A methionine stands out at this site on a bacterial phosphopantetheine-binding protein, heading a hydrophobic stripe that runs along a helix toward a group of glutamates. The binder was a nanobody. All structures were modelled, and every effect on binding was judged by computer rather than measured.

Target sequence: MMELSKKMKLLEELLEVEAGEINADTLLDDIESWDSMAKLSLIVMMEEECKKPLSGDTIRSFTSVQDILDYMD

Starting nanobody: QVQLQESGGGLEQPGGSLRLSCATSGVISSFNVIGWYRQAPGKQRELVATFAGRVTTIYADFVEGRFTISRDNAKNTVYLQMNGLRPEDTAVYYCHALRLLFGEGKKFDYWGQGTQVTVSS

In silico complex, binder last:
């Protein structure tokens, strides 16, 4: 299981935001950089870092950063 | 420098088929994302189909099962088989590749010059 601090660092890198700019409660729709390219990057990150496939349907169900964090287990 | 070269575009009738090819100058497996976008005049560029990682394939909703993405790693080539063509599919089709370096915060994206697909009305 990956530590929360590592999960957050990966997401901050993926979303190109500063440390602390987002938290688990942040809504994805409020994140300007949450676009189609970020979603593709998330699929790749989940495969490479979490060894876990992520489908387009699953991504469409995400509404908050917490939803992503829950999947990164 | 990575280069992407599209081919296979042309003029087709509604209901017809085309196969697009994208040859890469690099090793195709070094890209985390490789696939196809399109842009019609006056519209924003939009995803058509792509591989994302080793196991995931994404298609845009408008594809509706008509297009199939595939690749040949030995030839460093990705393909888009386009069936059931409609006038709305008229656009320039671009090959796109993305190389992500997690931990370094680096992302490199590459685009081809595009190939025109025209479906008569």
């Amino acid at each position: 299981m990956m530590e929360l601090s590592k999960k957050m660092k990966l997401l901050e890198e993926l979303l190109e935001v500063e440390a602390g700019e987002i938290n688990a409660d942040t809504l994805l729709d409020d994140i300007e950089s949450w676009d189609s390219m970020a979603k593709l990057s998330l699929i790749v990150m989940m495969e490479e870092e979490c060894k876990k496939p992520l489908s387009g349907d699953t991504i469409r169900s995400f509404t908050s950063v917490q939803d992503i964090l829950d999947y990164m287990d | 420098q990575v280069q992407l070269q599209e081919s296979g575009g042309g003029l087709e009738q509604p209901g017809g088929s085309l196969r697009l090819s994208c040859a890469t100058s690099g090793v195709i497996s070094s890209f985390n994302v490789i696939g196809w976008y399109r842009q019609a005049p006056g519209k924003q560029r939009e995803l058509v189909a792509t591989f994302a990682g080793r196991v995931t394939t994404i298609y845009a909703d408008f594809v509706e099962g008509r297009f199939t993405i595939s690749r040949d790693n030995a030839k460093n080539t990705v393909y888009l088989q386009m069936n059931g063509l409609r006038p709305e599919d008229t656009a320039v089709y671009y090959c796109h590749a993305l190389r992500l370096l997690f931990g370094e915060g680096k992302k490199f994206d590459y685009w081809g010059q595009g190939t025109q697909v025209t479906v008569s009305s």

Numbering is sequential along each chain and follows no antibody scheme. The target's stripe comprised Met37, Leu40, Ile43 and Val44, followed by Glu47 and Glu48. All mutations were in the nanobody, and each variant was made from, and compared with, the best design so far.

## Variant 1

N32K+I58T changed Asn32 in CDR1, which lay against the target's Val44 and hydrogen-bonded to Glu48, and Ile58 in CDR2, which touched the target's Ile43. The variant was predicted to bind worse. No reliable pose emerged, so neither the longer lysine nor the polar threonine could be singled out.

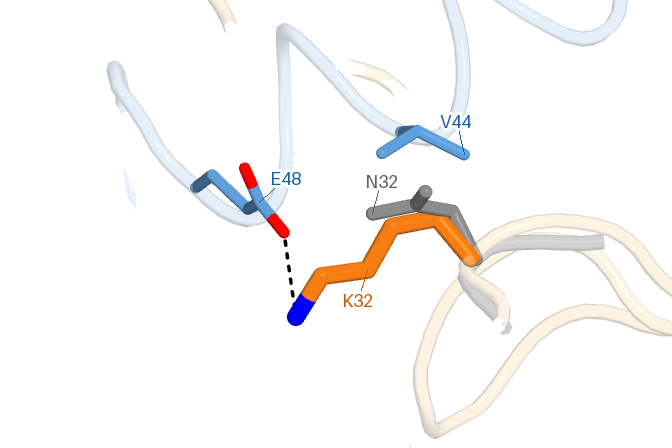
N32K is shown by the target's Val44 and Glu48, with the old side chain gray, the new one orange and target residues blue. Only one of the repeated predictions is pictured each time, with dashes for its possible hydrogen bonds; the description keeps to bonds found in a majority of the models.

## Variant 2

I58V trimmed a carbon from the isoleucine resting on the target's Ile43. Predicted binding was about the same, and the starting design stayed. Valine touched the target's Leu40 instead, apparently trading one hydrophobic contact for another.

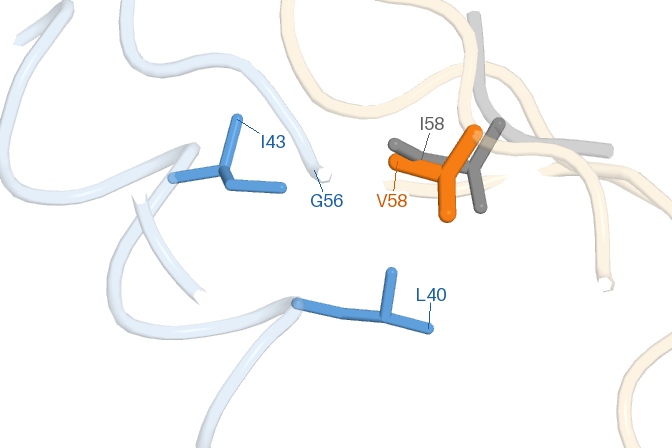
I58V is drawn with the target's Leu40, Ile43 and Gly56.

## Variant 3

L100G removed a CDR3 side chain that covered the target's Ser41 and Val44. This design was predicted to bind worse. Glycine made no lasting contact, and the backbone hydrogen bonds from Gly103 and Gly105 to the target's Glu13 vanished. Leucine probably both shielded the helix and steadied the loop.

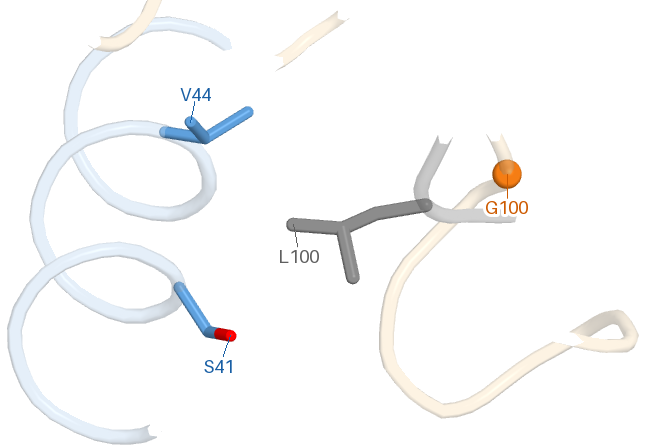
L100G appears beside the target's Ser41 and Val44.

## Variant 4

T50I made a CDR2 residue on the target's Leu40 larger and more hydrophobic. Modelled binding worsened. Isoleucine still met Leu40, but the nanobody's Ile58 lost the target's Ile43, suggesting that the added bulk crowded a neighbor.

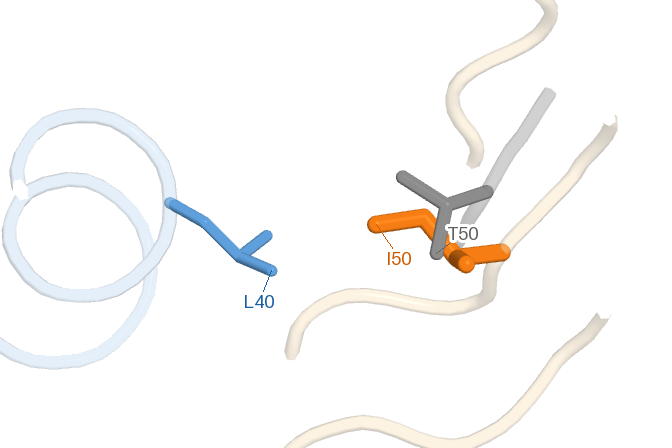
T50I is pictured with the target's Leu40.

## Variant 5

V55L+G103S altered Val55 in CDR2 and Gly103 in CDR3, whose backbones hydrogen-bonded to the target's Glu47 and Glu13, respectively. The prediction hardly moved, and the pair was not kept. Leu55 retained its bond and added packing on Glu47, while Ser103 and Gly105 let go of Glu13. A gain may have offset a loss, or neither mattered much.

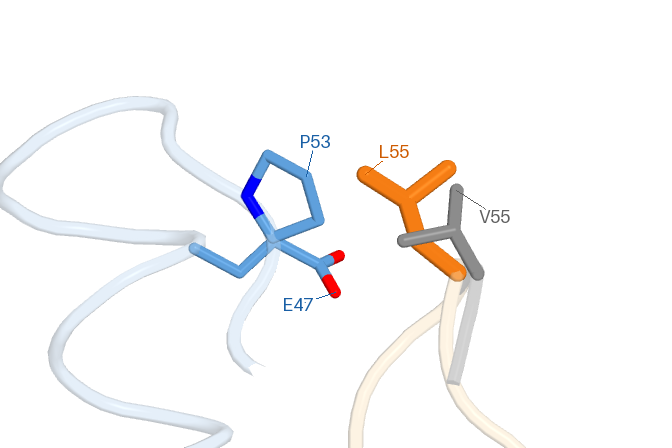
V55L is shown near the target's Glu47 and Pro53.

## Variant 6

D109V replaced a CDR3 aspartate that had no consistent contact with the target. The variant was predicted to bind better and became the best design so far. Valine settled against the target's Met37, and framework Tyr37 gained a hydrogen bond to the target's Ser36. Covering the methionine with a nonpolar group likely helped, even though CDR3 lost its backbone bonds to the target's Glu13.

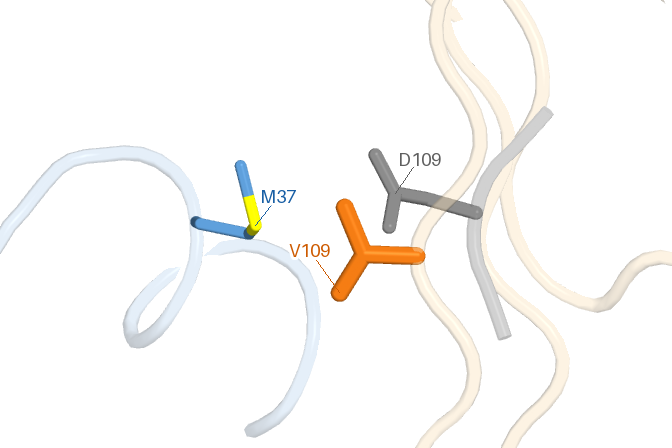
D109V is drawn next to the target's Met37.

## Variant 7

V109A shortened the new valine on the target's Met37. Predicted binding fell, so valine stayed. Alanine no longer held the methionine, which suggested that valine's benefit involved reaching it, beyond simply removing a charge.

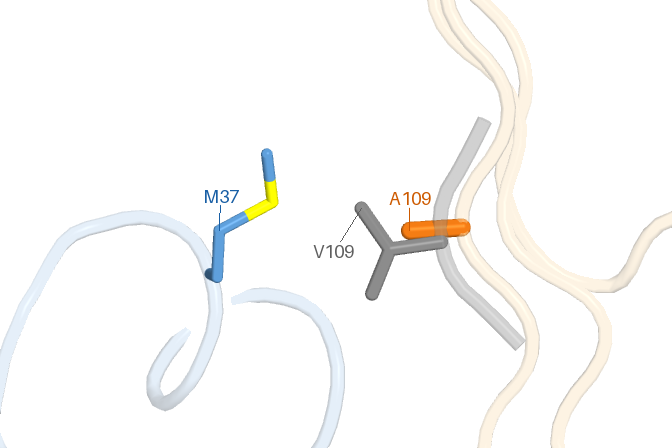
V109A appears with the target's Met37.

## Variant 8

R54K exchanged a CDR2 arginine that met the target's Glu47 through packing, a salt bridge and a backbone hydrogen bond. The two designs were predicted to bind about equally, and arginine remained. Lysine kept only the backbone bond, so the side-chain contacts seemed dispensable.

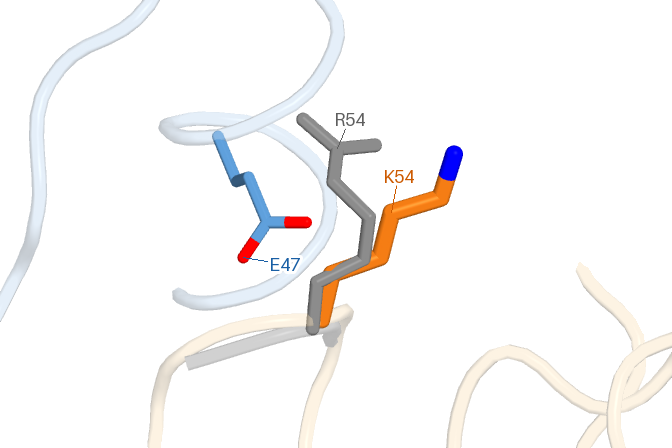
R54K is shown beside the target's Glu47.

## Variant 9

R54E reversed the charge of that same arginine on the target's Glu47. Predicted binding was again essentially unchanged, and the mutation was left behind. The backbone bond survived even with like charges nearby. Salt bridges exposed to water often contribute little, which could explain this tolerance.

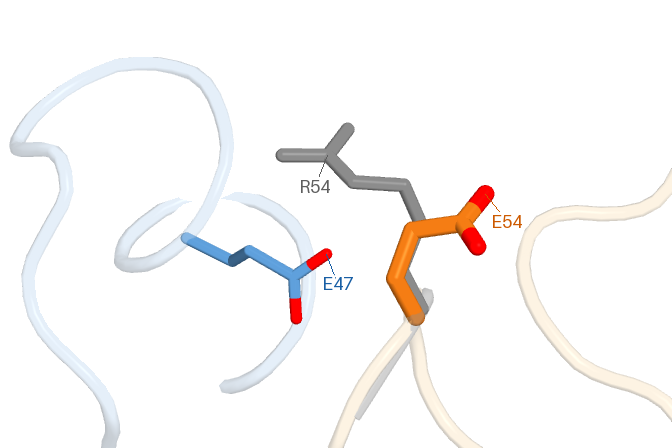
R54E is pictured with the target's Glu47.

## Variant 10

G53T+V109I enlarged Gly53 in CDR2, which grazed the target's Val44 and Glu47, and Val109, which sat on Met37. The result was predicted to bind far worse. Thr53 pressed on Glu47, Arg54 lost its backbone bond and salt bridge there, and Phe102 left the target's Glu48. Ile109 only brushed Met37. Threonine may have displaced CDR2, but either mutation could have contributed.

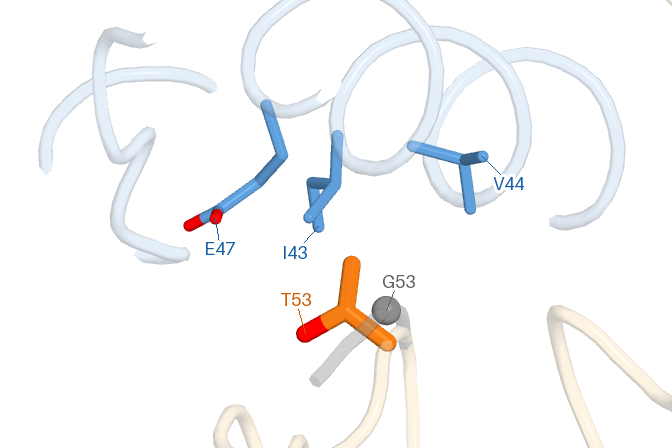
G53T is drawn among the target's Ile43, Val44 and Glu47.

## Variant 11

A52N+R54K changed Ala52, a small CDR2 residue against the target's Ile43, along with the arginine on Glu47. Predicted binding dropped sharply, and the model found no trustworthy pose. Because R54K alone had been neutral, suspicion fell on asparagine, probably too large or too polar for this spot.

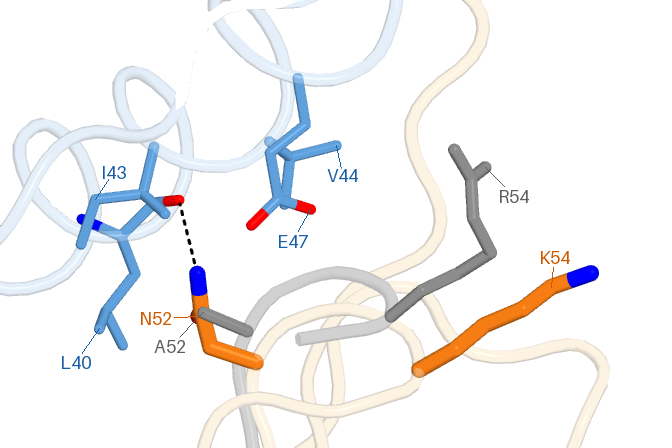
A52N and R54K appear with the target's Leu40, Ile43, Val44 and Glu47.

## Variant 12

V55L+I58V combined mutations at Val55, now scarcely touching the target's Glu47, and Ile58, now against Leu40 and Ile43. This pair was predicted to bind better and was carried forward. Leu55 packed on Glu47 and hydrogen-bonded to it through the backbone, while Val58 kept Leu40. A firmer hold on Glu47 was a plausible cause, but both mutations had appeared in neutral variants before D109V, so credit could not be assigned.

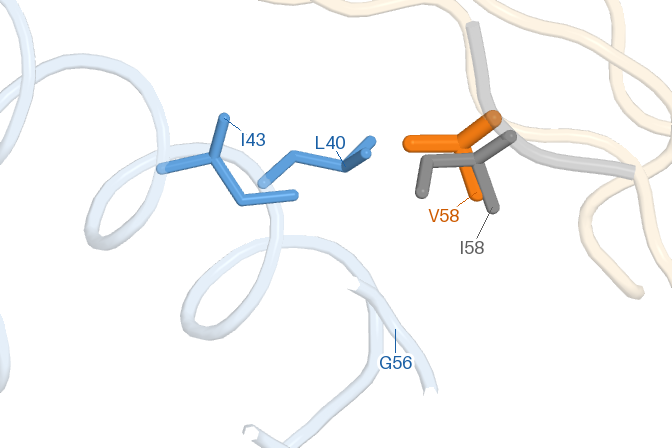
I58V is shown with the target's Leu40, Ile43 and Gly56.

## Variant 13

A52E+G53Y put large side chains in place of the alanine on the target's Ile43 and the glycine skimming Val44 and Glu47. The variant was predicted to bind much worse. With no dependable pose, its contacts were unknown, though crowding against the helix seemed likely.

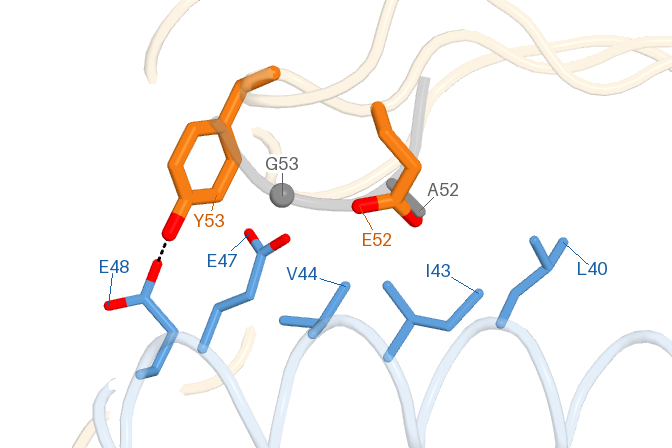
A52E and G53Y are drawn with the target's Leu40, Ile43, Val44, Glu47 and Glu48.

## Variant 14

A52T+G53N made more modest enlargements at the same residues, over the target's Ile43, Val44 and Glu47. Here too, computed binding was far worse. Asn53 hydrogen-bonded to the target's Glu48 and Trp111 reached Met37, but Thr52 made only glancing contact, and Arg54 and Leu55 lost their backbone bonds to Glu47. The new contacts apparently could not repay a displaced loop.

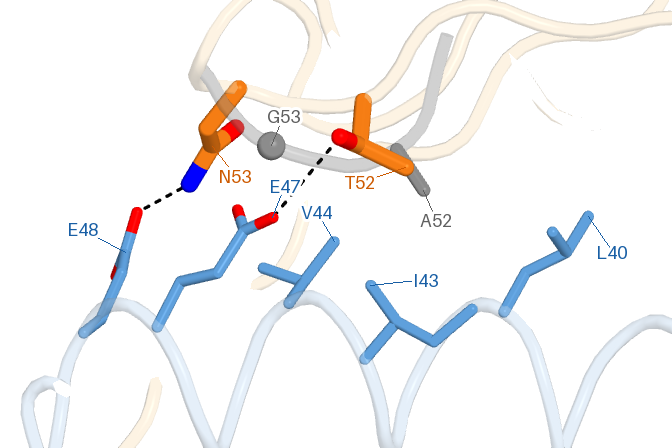
A52T and G53N appear beside the target's Leu40, Ile43, Val44, Glu47 and Glu48.

## Variant 15

N32I+G53S replaced the asparagine on the target's Val44 and Glu48 and the glycine near Val44 and Glu47. A large loss of predicted binding followed. Ile32 lost the hydrogen bond and most of the packing, while Ser53 leaned on Glu47. Trp111 gained the target's Met37, but framework Leu47 left Leu40, and the backbone bonds to Glu47 broke. The nanobody seemed to have shifted, through either mutation or both.

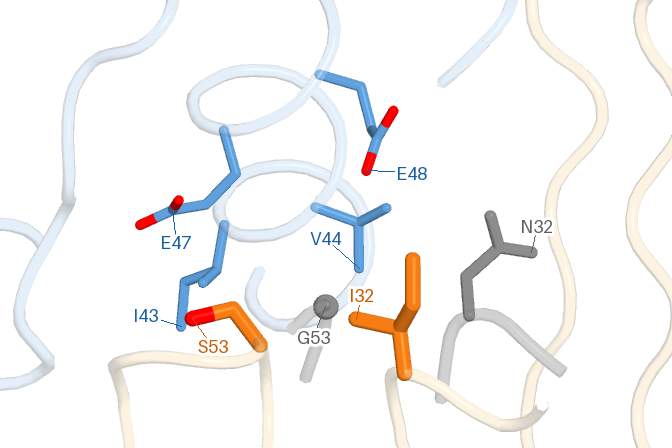
N32I and G53S are shown with the target's Ile43, Val44, Glu47 and Glu48.

## Variant 16

N32Y alone substituted an aromatic ring for the amide that touched the target's Val44 and hydrogen-bonded to Glu48. It was predicted to bind far worse. Tyrosine packed on both residues but made no hydrogen bond, suggesting that this position needed a short donor more than extra surface.

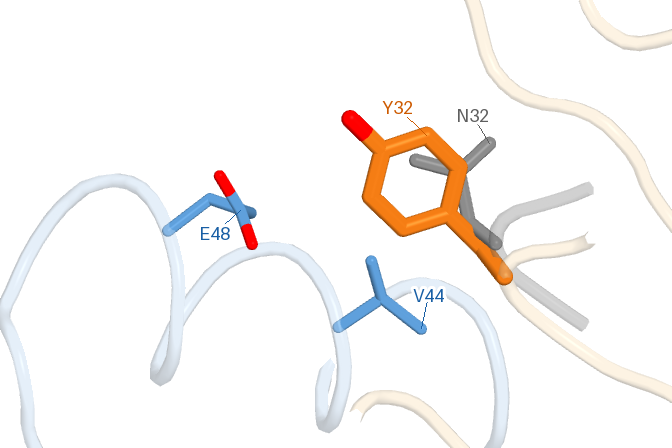
N32Y is pictured against the target's Val44 and Glu48.

## Variant 17

L98M swapped a CDR3 leucine on the target's Met37 for a longer, unbranched side chain. Predicted binding improved, making this the best design so far. Methionine kept Met37 and also reached the target's Leu40, its flexibility presumably letting it follow the stripe.

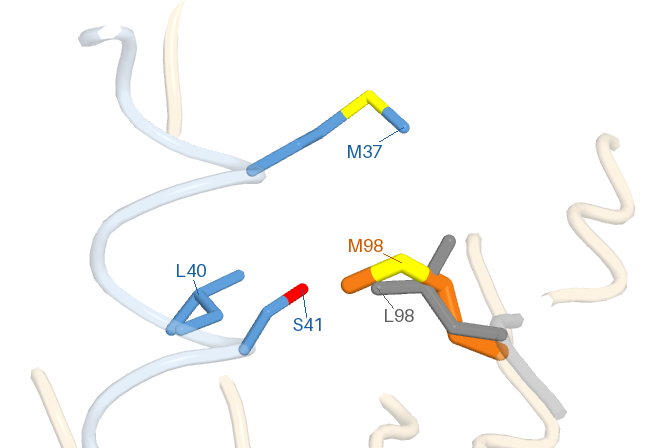
L98M is drawn with the target's Met37, Leu40 and Ser41.

## Variant 18

T56K placed a long, charged residue where a CDR2 threonine touched the target's Ile43. The design was predicted to bind worse. Lysine still met Ile43, but neighboring Leu55 lost its packing and backbone bond to the target's Glu47, perhaps because the loop moved to accommodate it.

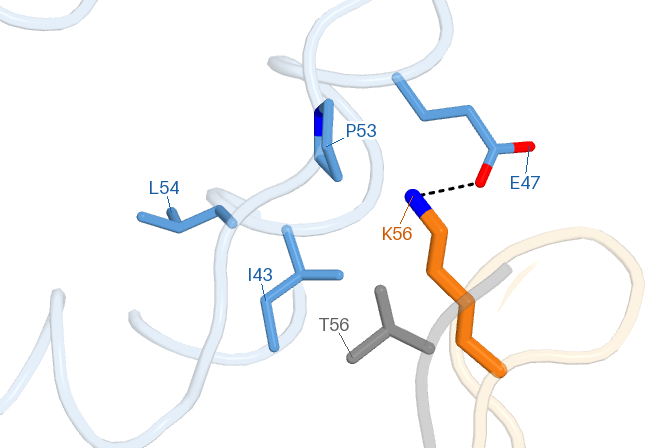
T56K appears among the target's Ile43, Glu47, Pro53 and Leu54.

## Variant 19

L55T put a small polar residue in place of the leucine that packed on, and backbone-bonded to, the target's Glu47. Predicted binding stayed level, and leucine was retained. Threonine preserved the backbone bond and replaced the packing with another hydrogen bond to Glu47, seemingly an even trade.

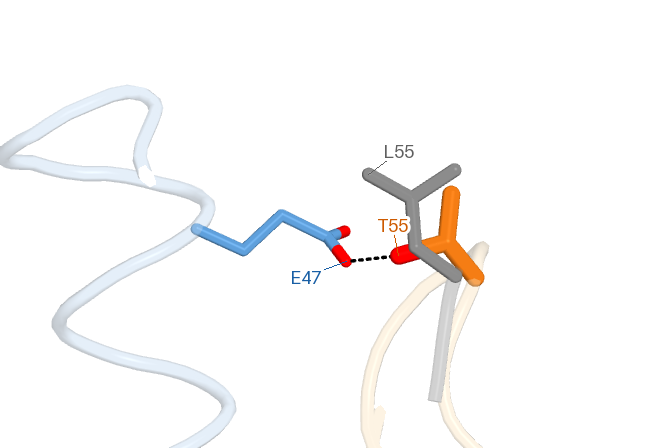
L55T is shown next to the target's Glu47.

## What the predictions favored

The best design overall was variant 17, carrying V55L+I58V+L98M+D109V. It had a confidently modelled interface and was predicted to bind far better than the starting nanobody.

Final sequence: QVQLQESGGGLEQPGGSLRLSCATSGVISSFNVIGWYRQAPGKQRELVATFAGRLTTVYADFVEGRFTISRDNAKNTVYLQMNGLRPEDTAVYYCHAMRLLFGEGKKFVYWGQGTQVTVSS

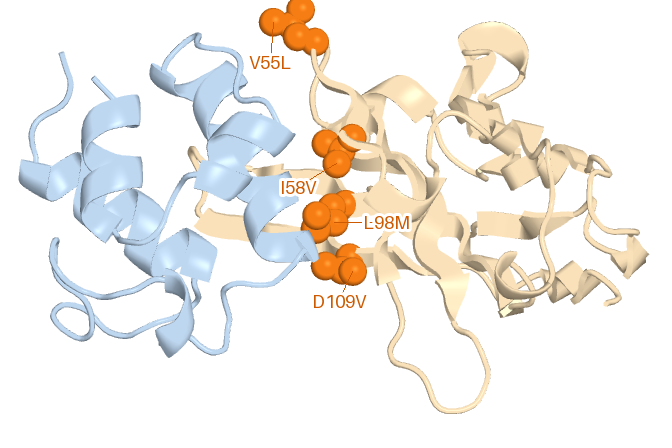
The whole final complex is shown with the target pale blue, the nanobody pale orange and the side chains that differ from the start as orange spheres.

The predictions favored well-fitted nonpolar cover along the target's helix: Val109 and Met98 on Met37, Met98 and Val58 on Leu40, and Leu100 on Ser41 and Val44. Phe102 extended that cover from the target's Val44 to Glu49, and framework Tyr37 and Leu47 met Ser36 and Leu40, although these residues were never varied.

At the acidic end, the models preferred a short hydrogen-bond donor, Asn32, for the target's Glu48, and backbone bonds from positions 54 and 55 to Glu47. Side chains at those CDR2 positions had some freedom, and charge at 54 hardly mattered. Ala52 and Gly53 seemed best left small, since every variant enlarging either fared far worse, though always alongside another mutation.

The changes to avoid, by these predictions, were shrinking the nanobody's Leu100 or Val109, replacing Asn32, adding bulk at Thr50 or Thr56, and pushing the CDR2 backbone away from the target's Glu47.